# A minibinder on the helices and strands of a Pseudomonas DUF3077 protein

The binder covers a largely hydrophobic surface of a DUF3077 domain-containing protein from Pseudomonas, formed by helices and short strands and bordered by acidic side chains. The 94-residue minibinder meets it with an N-terminal loop, its second and third helices, and the loop between them.

Target sequence: MNRLPSTETAAVPFTDGLFSVCPGADVSDALEHASNILGCMHELTITVSESERPGVEVFAIQYLNEMAKALVDSAVQGMLARGRGR

Starting binder sequence: MSLEKRVPGFEPLSLKQIEKDLKELLKELEKSDDPEAKKLAKEIKRDVSVVKKALSVYVPSPEVKEEFMKIFLQAQKNSIEDFLERKKKEKKKN

The two are predicted to dock like this:
């Protein structure tokens, strides 16, 4: 059985270091999840623009944004580490 | 530090109660003949699935996952409640 080489995510903290992205995941999967999270944020942003009392929705967007950003950063760091050979 | 402590005005319900309430609201949307209600239900179901999956794979702390889910699901519940209030007002404007 052959295992294809893969690029893996790096650990990246987010939400003021409250938690972090787990390292070692497939970069392609992490980016797909980040893309899907951005879609959720887009829909929540529309809800906020139509809401008379936005509150928890804004914080949900903030935390989803931090997660999506951390996933992208984790993937980028994983790709850079693979290319540089530390 | 708790995520809930960073959200001003957030009134804590248990995750189970928020999930139950959201499930009931989604059933109401799905039973509606209004295509806008059906679209909202489909979008919310997809988004909940996306967030649950991402949290399960990338966030190992069960406590952080629960707190994040509470905030996110409450936002979705509020979205449905706002939609239903708007529809009630539209029916009264005959």
């Amino acid at each position: 059985m052959n295992r294809l080489p893969s690029t893996e995510t790096a650990a990246v903290p987010f939400t003021d270091g409250l938690f972090s992205v787990c390292p070692g995941a497939d970069v392609s999967d992490a980016l797909e999840h980040a893309s899907n999270i951005l879609g959720c944020m887009h829909e929540l942003t529309i809800t906020v623009s139509e809401s008379e009392r936005p509150g928890v929705e804004v914080f949900a967007i903030q935390y989803l944004n931090e997660m999506a950003k951390a996933l992208v950063d984790s993937a980028v760091q994983g790709m850079l580490a693979r290319g540089r050979g530390r | 530090m708790s995520l809930e402590k960073r959200v001003p005005g957030f009134e804590p319900l248990s995750l189970k109660q928020i999930e139950k309430d959201l499930k009931e609201l989604l059933k109401e949307l799905e039973k509606s003949d209004d295509p806008e209600a059906k679209k909202l239900a489909k979008e919310i179901k997809r988004d909940v699935s996306v967030v649950k999956k991402a949290l399960s794979v990338y966030v190992p702390s069960p406590e952080v996952k629960e707190e994040f889910m509470k905030i996110f699901l409450q936002a979705q519940k509020n979205s449905i409640e706002d939609f239903l209030e708007r529809k009630k007002k539209e029916k009264k404007k005959n």

All structures and binding effects here are model predictions, not experimental findings. Each design is compared with the working design, the best so far, and every swap is made in the binder.

## The N-terminal loop, the helices and the connecting loop

Arg6Gln/Asp47Tyr is annotated as reducing predicted affinity. In the starting binder, Arg6 of the N-terminal loop forms a salt bridge with target Asp16, while Asp47 in helix 2 rests on target Cys40, near Glu43. Glutamine gives up the positive charge and tyrosine adds bulk. Either could matter, and the new complex is too uncertain to show which.

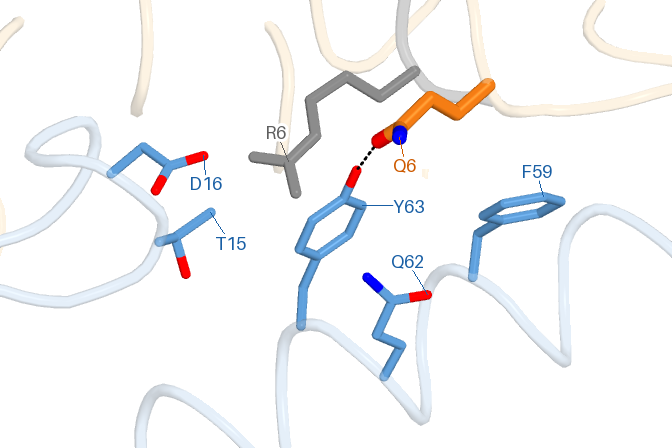
Arg6Gln beside target Thr15, Asp16, Phe59, Gln62 and Tyr63, with the old side chain gray, the new one orange and target residues blue. These views use one predicted model apiece and draw its polar contacts as dashes; the description keeps to bonds found in a majority of the models.

The Lys70Ser/Ala75Tyr variant probably binds far worse, according to the model, and has no reliable placement. Both positions lie in helix 3. Lys70 has no steady partner, whereas Ala75 fits against target Val56 and Glu57. A tyrosine ring may crowd that close approach, although the swaps are not tested separately.

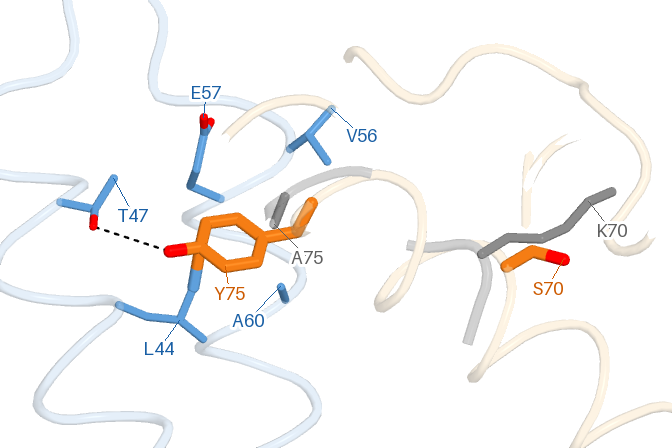
Ala75Tyr/Lys70Ser, with target Leu44, Thr47, Val56, Glu57 and Ala60.

With Pro8Ile/Tyr58Ser/Phe68Ile, the predicted complex weakens greatly and loses its defined arrangement. Pro8 normally touches target Phe59, and Phe68 lies among target Phe19, Tyr63, Leu64 and Met67. Tyr58, in the connecting loop, contacts target Ala25, Ala30, His33 and Leu71, with hydrogen bonds to His33 and the backbones of Ala30 and Cys22. Losing two aromatic rings plausibly strips away much packing, but the blame cannot be divided.

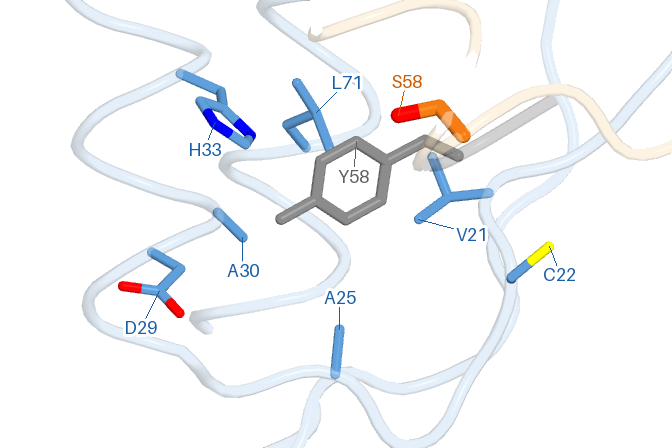
Tyr58Ser laid onto the earlier design's pose, with target Val21, Cys22, Ala25, Ala30, His33 and Leu71.

Asp47Lys comes out unfavorable for predicted binding. Replacing an acid near target Glu43 with a base looks attractive on charge alone, yet the model no longer settles on a complex. The old contacts do not explain this, though the longer chain may fit poorly against target Cys40.

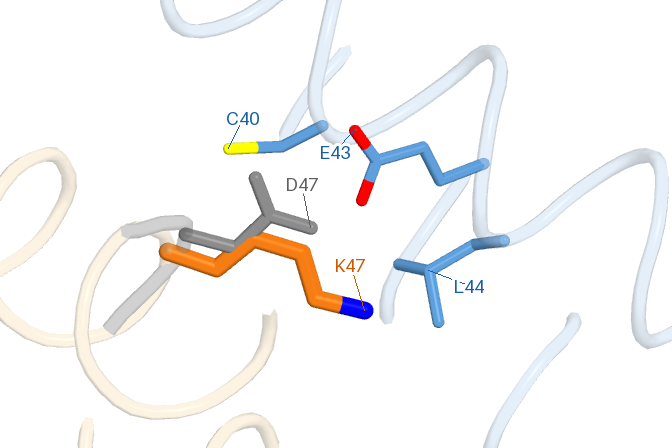
Asp47Lys beside target Cys40, Glu43 and Leu44.

Ile71Trp is marked as sharply reducing predicted affinity. From helix 3, Ile71 nestles among target Val56, Ala60 and Tyr63. Tryptophan is also hydrophobic, but its rigid double ring needs much more room. No trustworthy structure emerges, so crowding is an inference.

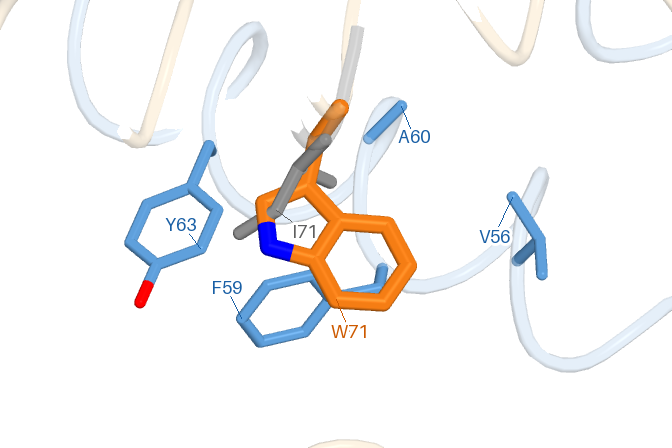
Ile71Trp among target Val56, Phe59, Ala60 and Tyr63.

The Tyr58Gln variant is expected to bind far worse. Glutamine can form hydrogen bonds, but lacks the flat ring that tyrosine lays between target Ala25, Ala30, His33 and Leu71, and its binding mode is unresolved. This single swap suggests that polar groups alone cannot do the work of position 58.

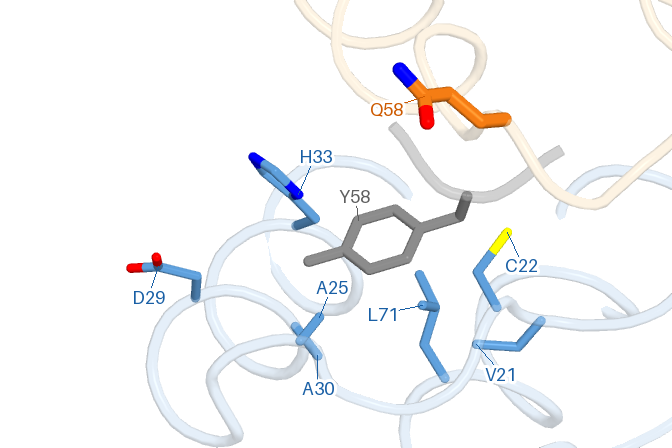
Tyr58Gln laid onto the earlier design's pose, with target Val21, Cys22, Ala25, Ala30, His33 and Leu71.

Owing to Gln74Leu/Ala75Val, the modelled complex weakens greatly, leaving no dependable pose. Both original residues touch target Val56, and Ala75 also meets Glu57. Extra hydrophobicity might seem to suit a valine partner, but branching at position 75 may hold the helices apart. That would fit the design with tyrosine there, though neither isolates the position.

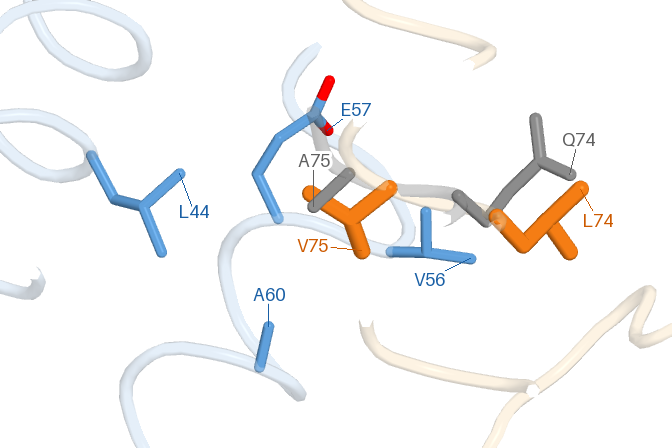
Ala75Val/Gln74Leu, with target Leu44, Val56, Glu57 and Ala60.

For Tyr58Phe/Asp82Ser, the predicted effect on binding is strongly favorable, and this becomes the working design. Without the hydroxyl, the ring at 58 leaves target Ala25, Ala30 and His33 for a hydrophobic pocket of Phe14, Val21, Met67 and Leu71. In helix 3, Ser82 removes a negative charge near target Glu57 and only grazes Ser51. Better burial and less repulsion may both contribute.

The surroundings shift too. Binder Val57 takes over the backbone hydrogen bond with target Cys22, Ala54 meets target His33, and Leu3 gains a backbone hydrogen bond to target Tyr63. Binder Arg46 loses its salt bridge to target Glu43, while Val59 and Pro60 leave target Phe19 and Cys22, respectively.

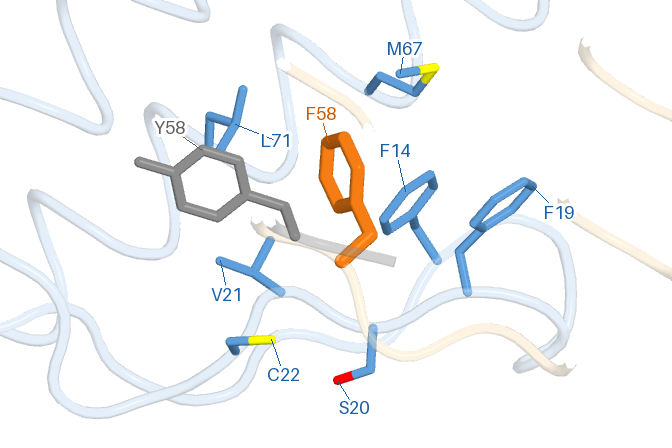
Tyr58Phe with target Phe14, Phe19, Ser20, Val21, Cys22, Met67 and Leu71.

## The hydrophobic center and the edge at target Asp16

Phe68Ile is annotated as roughly neutral for predicted affinity, and Phe68 stays. Isoleucine trades the ring's contacts with target Tyr63, Leu64 and Met67 for Phe19. Binder Leu3 loses its hold on target Leu18, Phe19 and Tyr63, but Val50, Val51 and Phe58 pick up target Ile37, Leu64 and Ala70, respectively. This repacking may compensate for the smaller side chain.

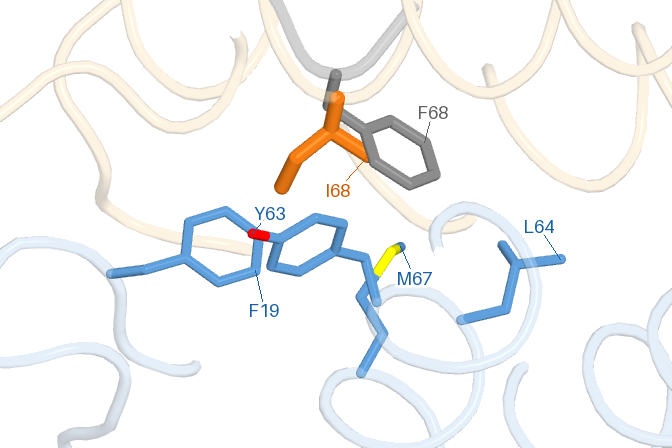
Phe68Ile among target Phe19, Tyr63, Leu64 and Met67.

The Arg6Thr/Asp47Ile/Phe68Lys variant probably binds far worse, and the model cannot place it with confidence. It removes the charge that pairs with target Asp16, alters the residue against target Cys40, and puts lysine where a ring meets target Tyr63, Leu64 and Met67. Burying a charge there is likely costly, but all three swaps remain suspects.

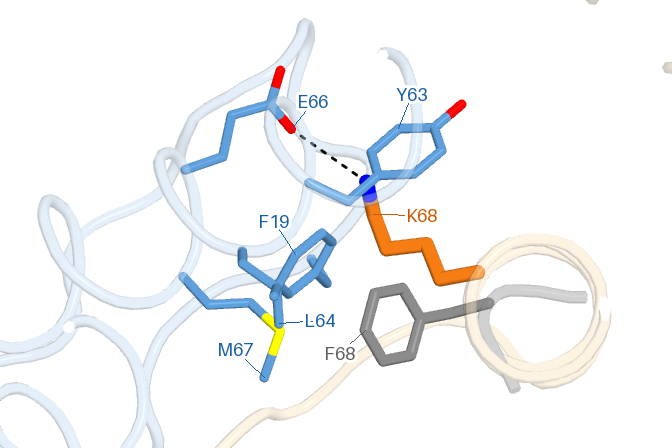
Phe68Lys with target Phe19, Tyr63, Leu64, Glu66 and Met67.

With Arg6Val alone, the predicted complex weakens. The salt bridge to target Asp16 disappears, and valine finds no lasting partner. Binder Leu3 also releases target Leu18, Phe19 and Tyr63, although Ile71 gains target Phe59. Arginine seems to tether the N-terminal loop, consistent with the glutamine and threonine designs.

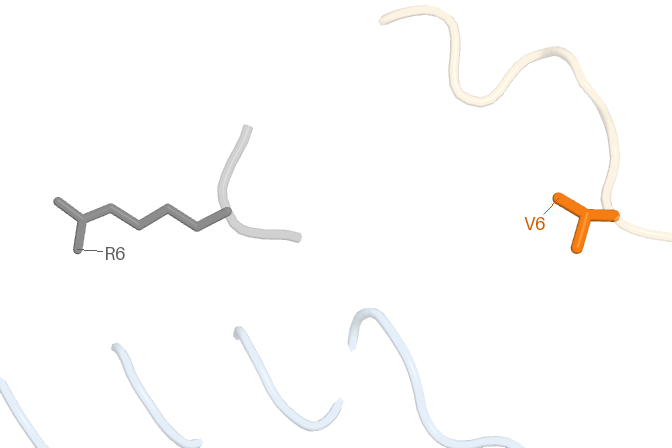
Arg6Val, with the old binder laid onto the new pose and no target residue close enough to be drawn.

## Helix 3 and its neighbors around target Val56 and Glu57

Asn78Asp registers as favorable for predicted binding and joins the working design. Asn78 rests against target Glu57, so aspartate brings like charges close, and binder Val7 also loses target Val56. The contacts do not explain the gain.

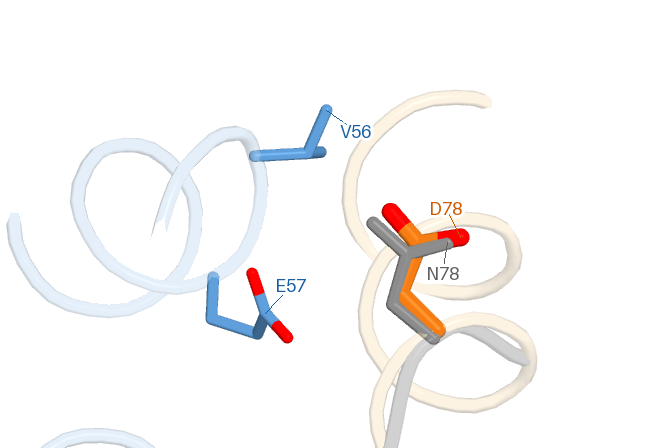
Asn78Asp beside target Val56 and Glu57.

Phe10Trp/Ser79Gly is marked as lowering predicted affinity. In the N-terminal loop, tryptophan touches target Val56 just as phenylalanine does. Glycine gives up Ser79's hydrogen bond to target Thr47 and merely brushes Thr47 and Glu57. Binder Ala75 loses target Val56, while Met1 gains target Leu18. The missing hydroxyl and a more flexible helix are plausible causes, though tryptophan may share responsibility.

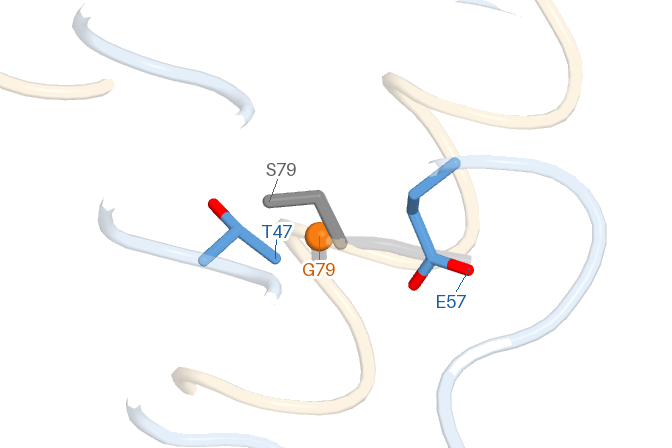
Ser79Gly beside target Thr47 and Glu57.

The Val50Tyr/Val64Leu/Ile71Phe variant is expected to bind far worse. In helix 2, Tyr50 adds target Cys40 to the existing contact with Asn36. In helix 3, Leu64 keeps target Leu18 and Phe19, and Phe71 reaches beyond target Ala60 and Tyr63 to Val56 and Phe59. However, binder Leu3 loses target Leu18 and its hydrogen bond to Tyr63, and Phe10 loses target Val56. The larger residues may displace the N-terminal loop, echoing the apparent crowding with Ile71Trp.

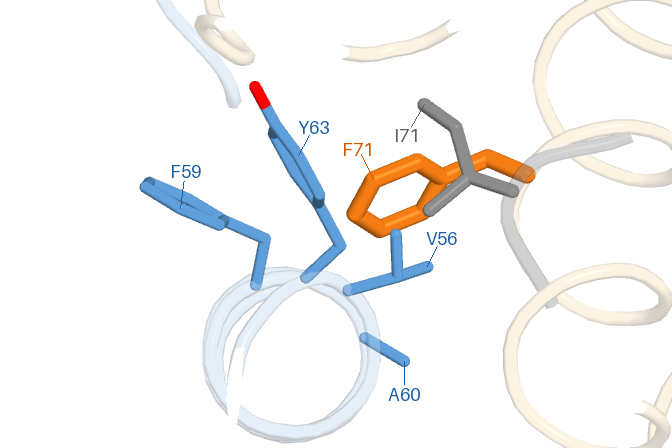
Ile71Phe among target Val56, Phe59, Ala60 and Tyr63.

## The connecting loop and the end of helix 2

Owing to Val59Glu, the modelled complex strengthens, and the swap is carried forward. Both residues make a backbone hydrogen bond with target Ser20 and lie against Cys22. Unchanged contacts offer no explanation, although glutamate may be more comfortable than valine if this strand edge is partly exposed to water.

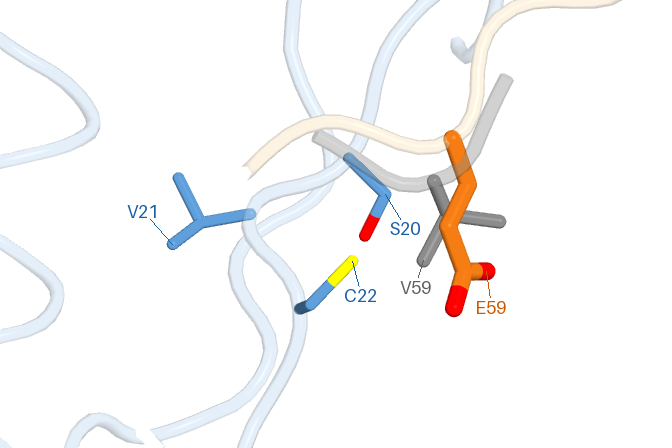
Val59Glu alongside target Ser20, Val21 and Cys22.

For Lys53Ser/Ala54Ser/Pro60Ala, the computed effect on binding is favorable, and all three enter the working design. Ser54 keeps alanine's packing against target His33 and Ile37 while adding a hydrogen bond to His33. Position 53 still only skims that histidine, and position 60 stays on target Phe19. Binder Met1, Val50 and Phe58 gain target Leu18, Cys40 and Ile37, respectively. The new hydrogen bond is an appealing explanation, but no design isolates it.

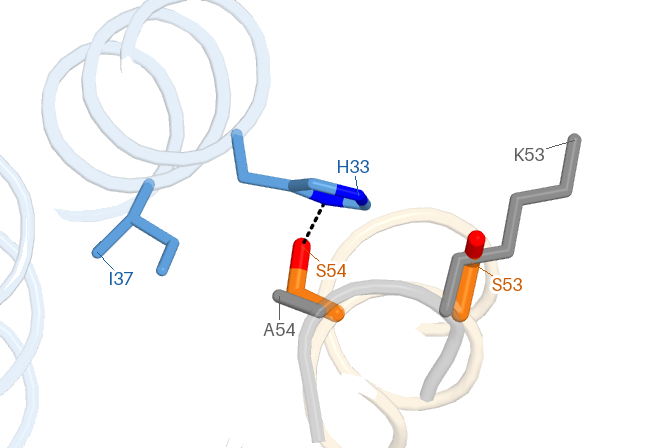
Ala54Ser/Lys53Ser beside target His33 and Ile37.

## The acidic rim

Asp78Glu is annotated as about neutral for predicted affinity, so aspartate stays. The longer side chain touches target Val56 and hydrogen-bonds to its backbone, but remains near the like charge of Glu57. Binder Met1 loses target Leu18. These changes may simply offset one another.

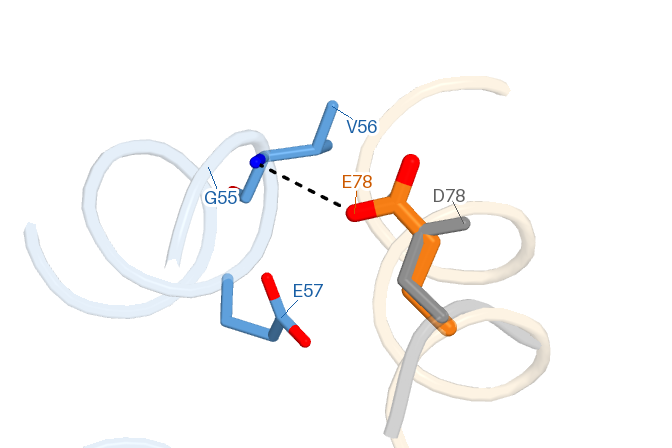
Asp78Glu with target Gly55, Val56 and Glu57.

The Glu43Arg variant probably binds about equally well in the model and is not retained. In helix 2, binder Glu43 faces the target's own Glu43. Arginine turns that like-charge contact into a salt bridge, and binder Phe72 gains target Leu44. Water may screen this pair enough that its charges matter little.

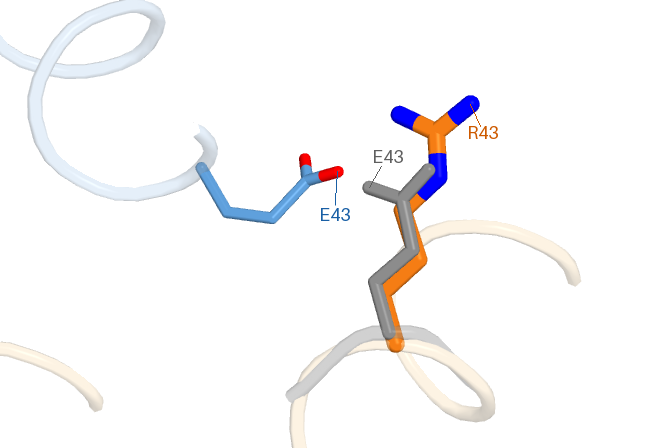
Binder Glu43Arg opposite target Glu43.

## What the target wants from a binder

The best design overall carries Lys53Ser/Ala54Ser/Tyr58Phe/Val59Glu/Pro60Ala/Asn78Asp/Asp82Ser. It is predicted to bind far better than the starting binder, with a confidently modelled interface.

Final binder sequence: MSLEKRVPGFEPLSLKQIEKDLKELLKELEKSDDPEAKKLAKEIKRDVSVVKSSLSVFEASPEVKEEFMKIFLQAQKDSIESFLERKKKEKKKN

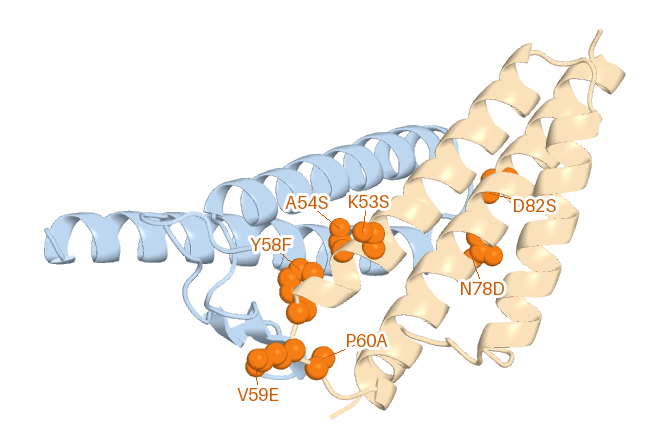
The whole final complex, with the target pale blue, the binder pale orange and side chains that differ from the start as orange spheres.

The predictions favor a hydrophobic center that fits closely. Binder position 58 suits an aromatic ring, with phenylalanine reaching target Phe14, Val21, Ile37, Met67 and Leu71. Position 68 accepts phenylalanine or isoleucine near target Phe19. Isoleucine at 71 and alanine at 75 suit the patch around target Val56, Ala60 and Tyr63.

Around that center, the favored design pairs Arg6 with target Asp16 and lays Leu3 on target Leu18, Phe19 and Tyr63. Binder positions 57 and 59 form backbone hydrogen bonds with target Cys22 and Ser20, with glutamate preferred over valine at 59. Serines at 54, 79 and 82 hydrogen-bond to target His33, Thr47 and Ser51, though their individual contributions are untested.

The predictions argue against a nonaromatic polar residue at 58, removing Arg6 and lysine at 47. They also discourage bulk at 71 and, less certainly, bulk at 75 or a charge at 68. Charge matching alone is a poor guide on the acidic rim, where an acid at 78 improves predicted binding and a new salt bridge at 43 leaves it about the same.